# Reading an Antibody Interface on a Glycosyl Transferase Domain, Swap by Swap

A phenylalanine exposed on a helix is the landmark of this site: a greasy ring with an acidic residue and a histidine close by in the sequence. The target is a glycosyl transferase family 1 domain-containing protein from an Acidobacteriota bacterium, and the binder is an antibody Fv made of a heavy and a light chain. No experiment was done; the structures, like every effect on binding, are a model's predictions.

Target: MKGTPVACRVAYNGVDPMRFSPGQGGDNSEPVILSVGNLHPIKGHELVVRAVAALKDTYSDLRYEIIGMGPEAHRLRALAEKLDIKSRVIFLGCCSRQEVADKMRQCSVFVLPSRYEALGCVYLEAMACGKATIGCHGQGISEIIRHGENGWLIKPESLAELVDGLFHLLGNPSLSERLGREGRRTTAEQFTLHHQAEHWLRIYRECIA

Starting antibody, heavy then light chain: VH: QVQLQESGPGLVAPSQSLSITCTVSGFSLTIYRDNWVRQPPGKGLEWLGMIRGDDEKYYNSALKSRLSISKDNSKSQVFLKMNSLHTDDTARYYCARTDIKQRVYWGQGTTLTVSS VL: DIVLTQSPASLSASVGETVTITCRASGNVHSLPAWYQQKQGKSPQLLVYYNYDLADGVPSRFSGSGSGTQYSLKINSLQPDDFGSYYCQHISGYPYTFGGGTKLEIK

Folding the sequences together gives this model.
Amino acid sequence: MKGTPVACRVAYNGVDPMRFSPGQGGDNSEPVILSVGNLHPIKGHELVVRAVAALKDTYSDLRYEIIGMGPEAHRLRALAEKLDIKSRVIFLGCCSRQEVADKMRQCSVFVLPSRYEALGCVYLEAMACGKATIGCHGQGISEIIRHGENGWLIKPESLAELVDGLFHLLGNPSLSERLGREGRRTTAEQFTLHHQAEHWLRIYRECIA
Amino acid sequence: QVQLQESGPGLVAPSQSLSITCTVSGFSLTIYRDNWVRQPPGKGLEWLGMIRGDDEKYYNSALKSRLSISKDNSKSQVFLKMNSLHTDDTARYYCARTDIKQRVYWGQGTTLTVSS
Amino acid sequence: DIVLTQSPASLSASVGETVTITCRASGNVHSLPAWYQQKQGKSPQLLVYYNYDLADGVPSRFSGSGSGTQYSLKINSLQPDDFGSYYCQHISGYPYTFGGGTKLEIK
């Protein structure tokens, strides 16, 4: 079929901008951290649970909402209990795509500190909802997030950097809203489903040229 | 009213060690960052290091082999220690606390003179 | 480490004028720098944080701007109380660093 190797390209996922869009702020609500993804160790939910524990005395009403299912569920519940934050860590299970979009619009900050992630749609979805989004350096999302400009990047597995990022973003709405607006702009301009289709067409044309 | 007060030895001989205490009052939050900053006479500000409320510590790269920052939460005190003093370490030394809203509370500073 | 180069090192201006102080970073500081004012014989005071946000009690005639490696502090309609030294500060990673300072003097 192909006598010449095809260069590897990262295929960017697209987001549906009609479903994932900013809402009105529910900004009188207590601070909520949101993660969306399978409960697999590589996704880093444990790191977020530990960060919530580190912040529990400053944010008496801080909650961590988790959408997804997986093998980590029992261990994460046990950890939250051990750290005396069981009531703050809310496991929502599987949710419809509309429910995910609603939770993204309602949260204070989206966090998924995955240790290995090529490029996850959930980051683009949270950004499209205008939410400050925390991911990790050296992952697929780090090709899209410019730290401090349209999102926030931490070193993989660094509790200290995650707590530091949450310290900045949960305490300072003007910064988190600025990052959210820039994240929405990034996705609306470059990472919709229409852009995904155009990108695949361009790669295809390059392969047959 | 949040207040920070530095106290230190004032005058120290070269090659000796410095210990400065920052005492904090009127602050009730558990998440904060304490910075140490110095200013040589007639010169600009130099960041020395930070300790967070969770005990993580960060230091000025050029000085880190001589610096140690610690705290005693029961006394609301933060400590700066610096070894192997040189006359170039003569400066006014400040502590400053940043809270979660990015408000910064400065002490008045304490002067260290390193002279034989 | 990020090195911050401020310019000018000193500046003379009259009450009522508008001045701009610049801060160039040796690497991207992600639109997060802070600005401090220090009056003679006093401790530094925060003016601007996260590049754009004014500290409590700071009048709106102060403003920060810039991105990437280039940042500015603008002071509109100088008042007598504005004379002193100004420092930019990098806070987007460790270690933190200060600029060399800009001394603003009355003409």

Residues are numbered sequentially along each chain. The landmark is Phe167 of the target, with Asp164 and His168 as its neighbors. The heavy chain covered this helix and a second one around Thr58, while the light chain reached toward His168, Asn172, Leu175 and Arg178. Each variant below was compared with the template, the best design so far.

## The second light loop, beside His168 and Asn172

The first variant had two light-chain swaps: tryptophan in place of Tyr50 and leucine in place of Tyr52. Tyr50 hydrogen-bonded to the target's His168 and Asn172 and packed against both and Leu175, while its backbone bonded to Arg178. Tyr52 lay against Arg178. The pair was predicted to be very harmful, so the template stayed. The model gave no dependable placement for either new side chain. Perhaps the bulkier tryptophan fitted poorly, but the two swaps cannot be separated.

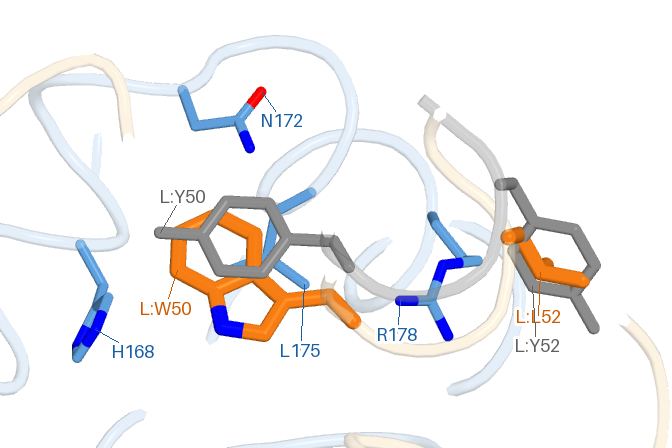
Tryptophan in place of light Tyr50 and leucine in place of light Tyr52, near His168, Asn172, Leu175 and Arg178; old side chains are gray, new ones orange and target residues blue. The close-ups each come from a single predicted structure, whose polar contacts are dashed; the text follows the consensus of the predictions, so the two can differ.

The next variant changed light Tyr50 alone, to aspartate. The same contacts with His168, Asn172, Leu175 and Arg178 were at stake. Predicted binding was far weaker, and the template was kept. No trustworthy new contacts could be read. A likely reason is that aspartate is small and charged, and lacks the ring that had packed against Leu175.

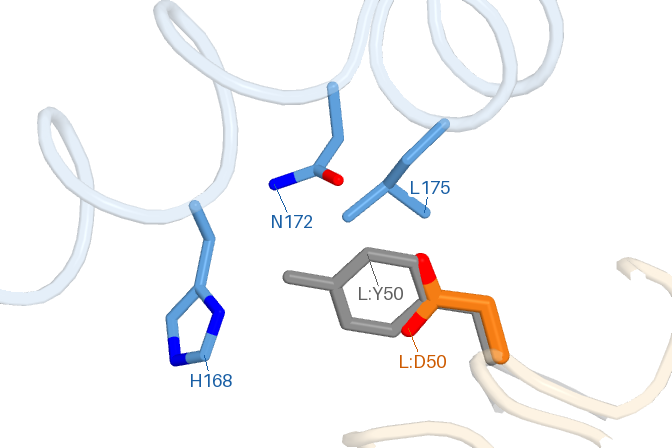
Aspartate in place of light Tyr50, laid onto the template's pose, near His168, Asn172 and Leu175.

## The heavy loops around Phe167

On the heavy chain, isoleucine took the place of Arg52, whose side chain hydrogen-bonded to the backbone of the target's Ala160. Computed binding went down sharply, and the template did not change. The model was unsure where the variant sat. Isoleucine has no polar group to replace arginine's hydrogen bond, which probably contributed.

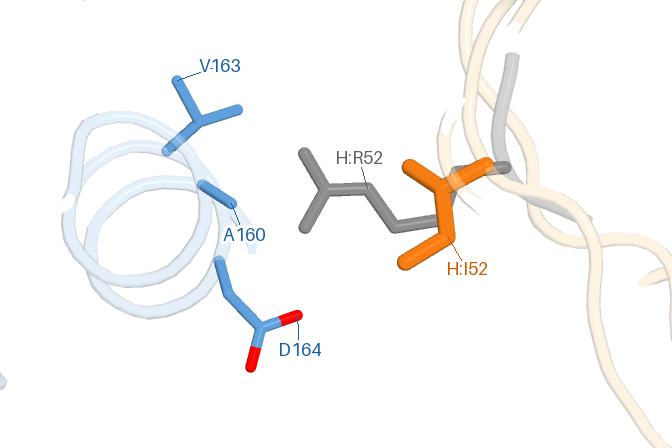
Isoleucine in place of heavy Arg52, laid onto the template's pose, near Ala160, Val163 and Asp164.

Histidine in place of heavy Gln102 came next. Glutamine made only slight contact with Phe167, His168 and Asn172. The variant was predicted to bind much more weakly, and the template stayed. Its placement was again unreliable, and such light contacts do not explain so large a drop.

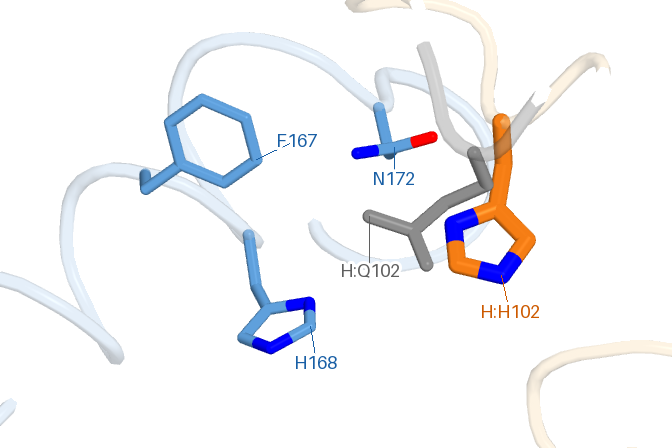
Histidine in place of heavy Gln102, near Phe167, His168 and Asn172.

Then came phenylalanine in place of heavy Ile31. Isoleucine packed against the target's Leu55, Thr58 and Phe167, and its backbone hydrogen-bonded to Thr58. This swap was predicted to be helpful, and the variant became the template. Phe31 kept all those contacts and added Val163. The larger, aromatic side chain probably covered more of this greasy patch, even though light His30 and Leu32 each lost a packing contact.

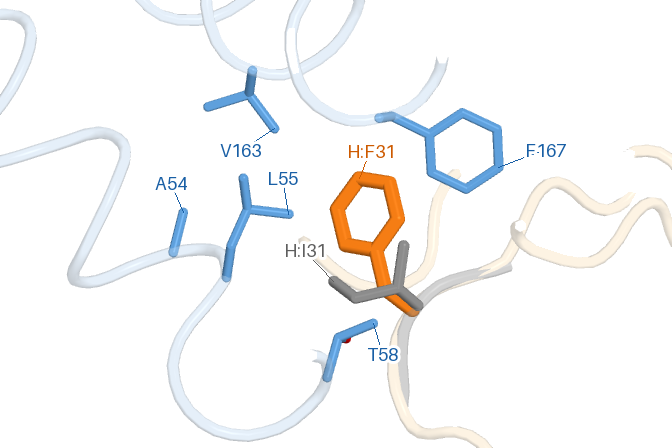
Phenylalanine in place of heavy Ile31, near Ala54, Leu55, Thr58, Val163 and Phe167.

## Heavy Ile100 and its surroundings

The following variant put histidine in place of heavy Ile100 and alanine in place of light Leu32. Ile100 packed against Thr58, Tyr59 and Phe167, with a backbone hydrogen bond to Asn172; Leu32 packed on Trp152. Predicted binding was much weaker, leaving the template as it was. No new contacts could be trusted. Both swaps removed greasy surface, which may be the cause, though the share of each is unknown.

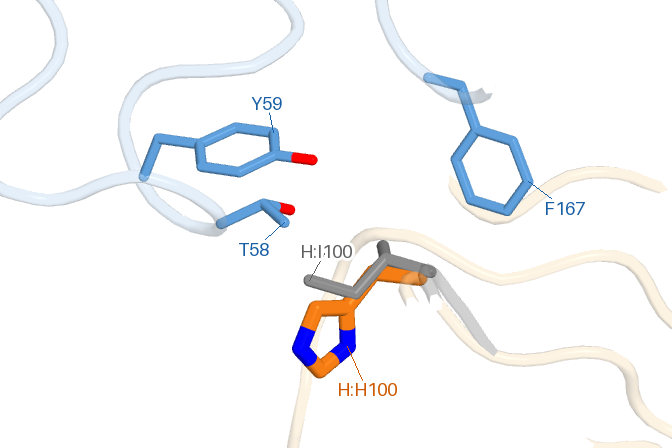
Histidine in place of heavy Ile100, laid onto the template's pose, near Thr58, Tyr59 and Phe167.

Two more heavy-chain swaps followed: proline in place of Glu56, which packed on Ala160, and tyrosine in place of Asp99, which only grazed Phe167. Together they were predicted to be very harmful, and the template was retained. The model found no settled arrangement. Proline's rigidity or tyrosine's bulk might have disturbed the loops, but the contacts do not say which.

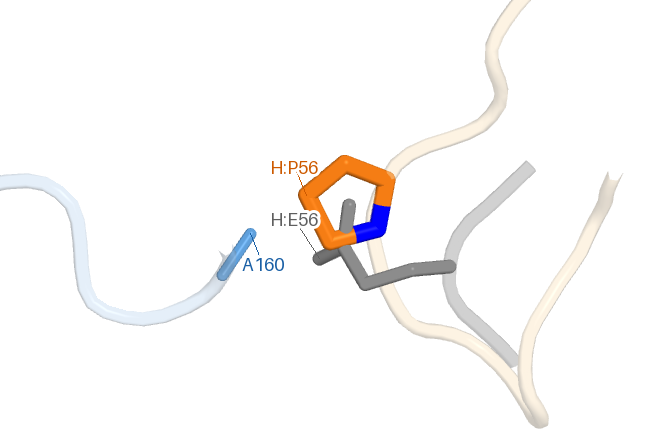
Proline in place of heavy Glu56, near Ala160.

The next variant had three swaps: tyrosine in place of heavy Ile100, isoleucine in place of light Asp53 and tryptophan in place of light Tyr94. Ile100 had the contacts already described, Asp53 hydrogen-bonded to Ser174, and Tyr94 hydrogen-bonded to Asp164. Computed binding fell a long way, so the template remained. The new side chains had no reliable positions. Isoleucine cannot replace aspartate's hydrogen bond, which may be part of the loss, but the swaps were not tested apart.

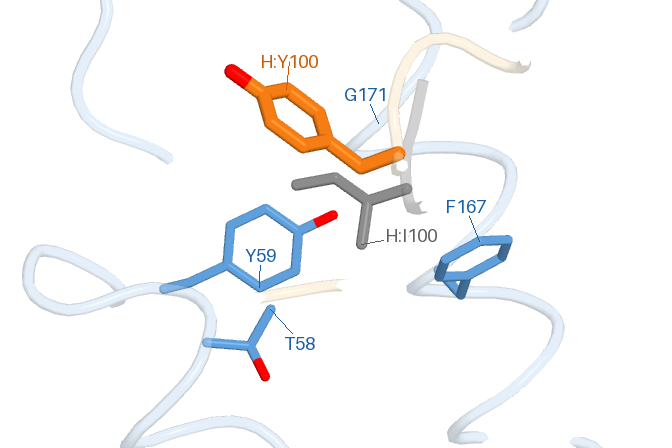
Tyrosine in place of heavy Ile100, near Thr58, Tyr59, Phe167 and Gly171.

Leucine in place of heavy Thr98 was a single swap at a residue that just skimmed Phe167. It was predicted to bind more weakly, and the template held. Leu98 had no steady contact with the target, and hydrogen bonds disappeared elsewhere: from Thr30 and the backbone of Phe31 to Thr58, and from Arg33 to His168. The bulkier leucine may have shifted the neighboring loops.

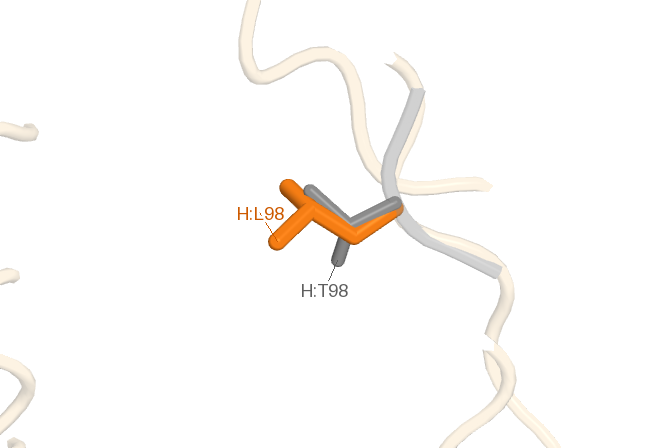
Leucine in place of heavy Thr98, with no target residue close enough to be drawn.

## The charged contact with Asp164

Two heavy-chain swaps came together here: lysine in place of Arg33 and valine in place of Ile100. Arg33 formed a salt bridge with the target's Asp164, hydrogen-bonded to His168 and packed on both Phe167 and His168. Ile100 still packed against Thr58, Tyr59 and Phe167. The pair was predicted to bind more tightly and became the template. Lys33 kept the salt bridge, the hydrogen bond and the packing on Phe167; Val100 kept Thr58, Phe167 and the backbone bond to Asn172. The likely reason is that both swaps were conservative, one keeping the positive charge and the other the greasy character.

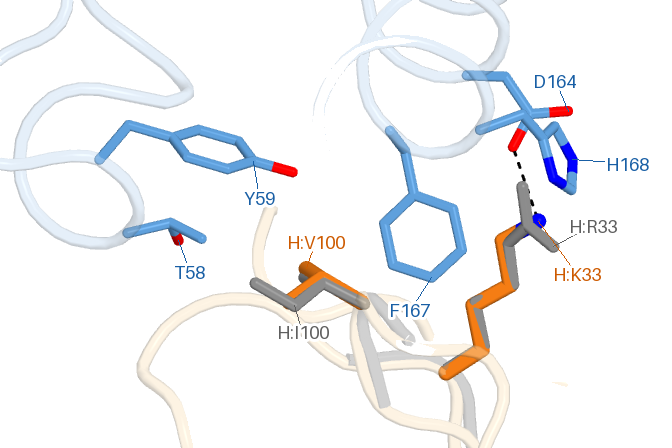
Lysine in place of heavy Arg33 and valine in place of heavy Ile100, near Thr58, Tyr59, Asp164, Phe167 and His168.

Next were glycine in place of heavy Asp99, asparagine in place of heavy Gln102 and threonine in place of light Ser31. The two heavy residues touched the target only lightly. Ser31 hydrogen-bonded to Glu149, and its backbone bonded to Arg178. The trio was predicted to be harmless, with no real change, so the template was not replaced. Thr31 kept the bond to Glu149 but lost the one to Arg178, while the backbone of Asn102 gained one to Asn172. Gains and losses may have roughly balanced, as Arg52 also lost a salt bridge with Asp164.

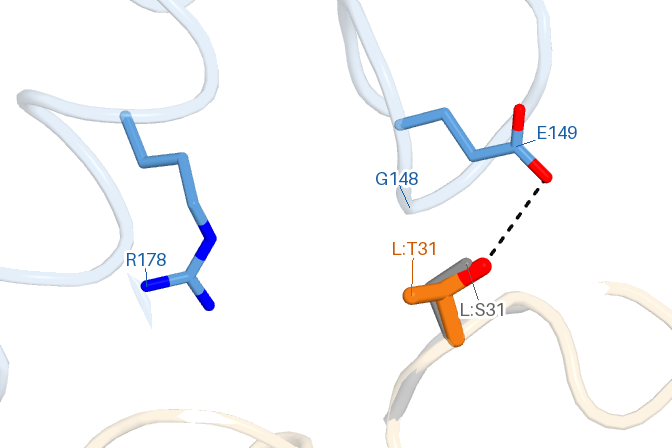
Threonine in place of light Ser31, near Gly148, Glu149 and Arg178.

The next variant put phenylalanine in place of heavy Lys33 and tyrosine in place of heavy Arg52. In the template, both residues formed salt bridges with Asp164; Lys33 also bonded to His168, and Arg52 to the backbone of Ala160. Predicted binding was far weaker, and the template stood. No dependable contacts emerged. Removing two positive charges facing an acid is a plausible cause.

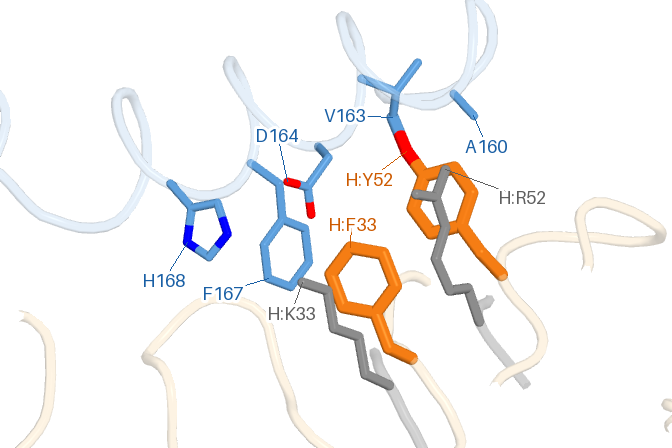
Phenylalanine in place of heavy Lys33 and tyrosine in place of heavy Arg52, near Ala160, Val163, Asp164, Phe167 and His168.

## Both chains together

Asparagine in place of heavy Asp54, glutamate in place of light Ser31 and tryptophan in place of light Tyr50 formed the next variant. Asp54 hardly met Val163; Ser31 bonded to Glu149 and Arg178, and Tyr50 to His168, Asn172 and Arg178. The combination was predicted to be very harmful, and the template was unchanged. The model could not place it with confidence. Glutamate near the target's Glu149 may have brought two negative charges together, though no single swap can be blamed.

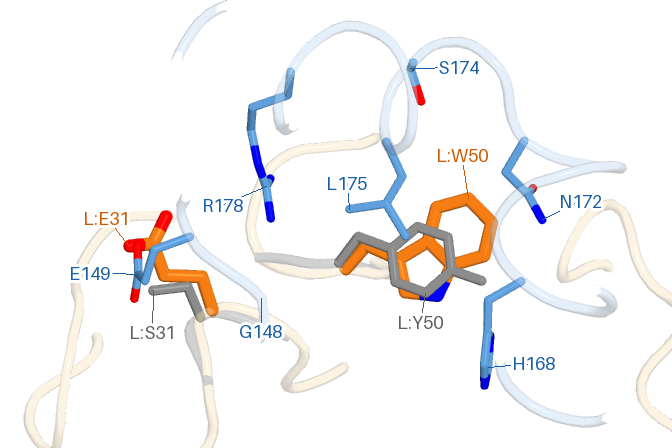
Tryptophan in place of light Tyr50 and glutamate in place of light Ser31, laid onto the template's pose, near Gly148, Glu149, His168, Asn172, Ser174, Leu175 and Arg178.

Histidine in place of heavy Thr30, asparagine in place of light Ser31 and histidine in place of light Tyr50 were then combined. Thr30 packed on Asp57 and hydrogen-bonded to Thr58; the two light residues had the contacts just described. Computed binding went up, and this variant became the template. Heavy His30 packed on Thr58, Asn31 sat loosely by Gly148 and Glu149, and light His50 kept its bond to His168, its packing on Asn172 and Leu175, and its backbone bond to Arg178. Histidine, a smaller polar ring, probably preserved the essentials at position 50, but the gain belongs to the trio.

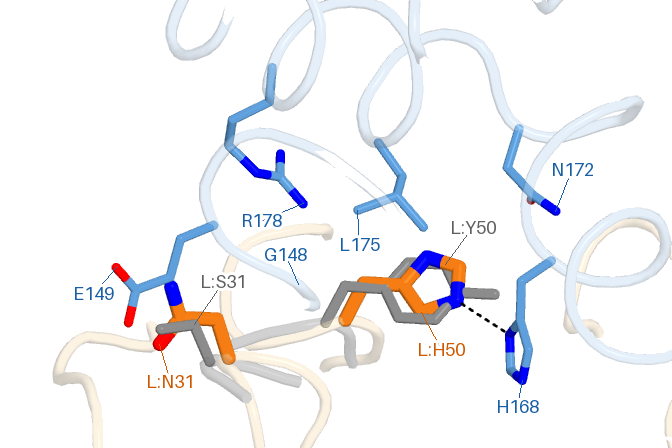
Histidine in place of light Tyr50 and asparagine in place of light Ser31, near Gly148, Glu149, His168, Asn172, Leu175 and Arg178.

Another variant had tryptophan in place of heavy Lys33, isoleucine in place of heavy Asp54 and leucine in place of light His50. Lys33 held its salt bridge with Asp164, Asp54 barely reached Val163, and His50 bonded to His168. The set was predicted to bind much more weakly, so the template stayed. No new contact was reliable. The loss of lysine's charge and histidine's polar ring may both have counted.

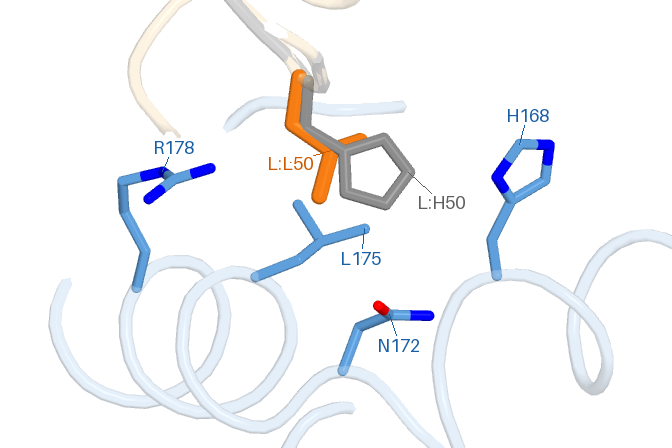
Leucine in place of light His50, laid onto the template's pose, near His168, Asn172, Leu175 and Arg178.

## The design that remained

The overall best was therefore the template formed by the histidine, asparagine and histidine trio, built on the earlier swaps at heavy 31, 33 and 100. It was predicted to bind far more tightly than the starting antibody.

Final antibody, heavy then light chain: VH: QVQLQESGPGLVAPSQSLSITCTVSGFSLHFYKDNWVRQPPGKGLEWLGMIRGDDEKYYNSALKSRLSISKDNSKSQVFLKMNSLHTDDTARYYCARTDVKQRVYWGQGTTLTVSS VL: DIVLTQSPASLSASVGETVTITCRASGNVHNLPAWYQQKQGKSPQLLVYHNYDLADGVPSRFSGSGSGTQYSLKINSLQPDDFGSYYCQHISGYPYTFGGGTKLEIK

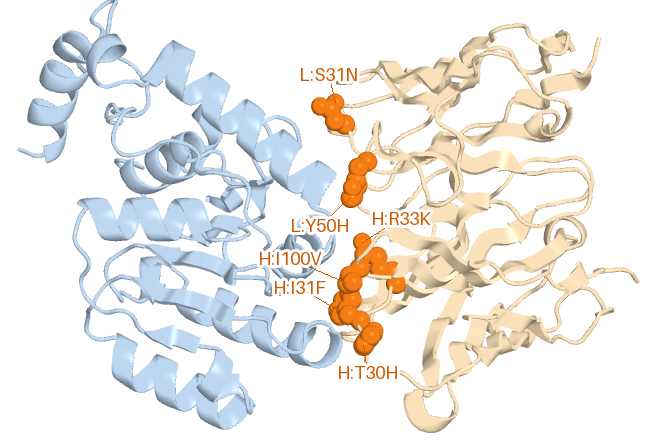
The whole final complex, with the target in pale blue, the antibody in pale orange and the side chains that differ from the start as orange spheres.

## What this target wants from a binder

The predictions favor a greasy heavy-chain center against Phe167. Position 31 is the clearest case: phenylalanine, swapped in alone, was favored over isoleucine. At heavy 100, a compact aliphatic side chain is the safer choice, since valine came with a gain while histidine and tyrosine came with large losses, always alongside other swaps.

Around that center, the predictions favor positive charge facing Asp164. Heavy 33 tolerated arginine or lysine, and the variants with phenylalanine or tryptophan there fared badly, though never in isolation. Arginine is best kept at heavy 52, where isoleucine alone was very harmful.

On the light chain, position 50 appears to want a polar ring that can bond to His168 and pack on Leu175. Tyrosine and histidine served; aspartate alone failed badly in the model, as did combinations containing tryptophan or leucine. At light 31, small uncharged side chains appeared in acceptable variants, while glutamate, near Glu149, appeared in a poor one.

Light contact is no license to change a residue freely. Histidine at heavy 102 and leucine at heavy 98 were each predicted to hurt by themselves, although the residues they replaced hardly touched the target.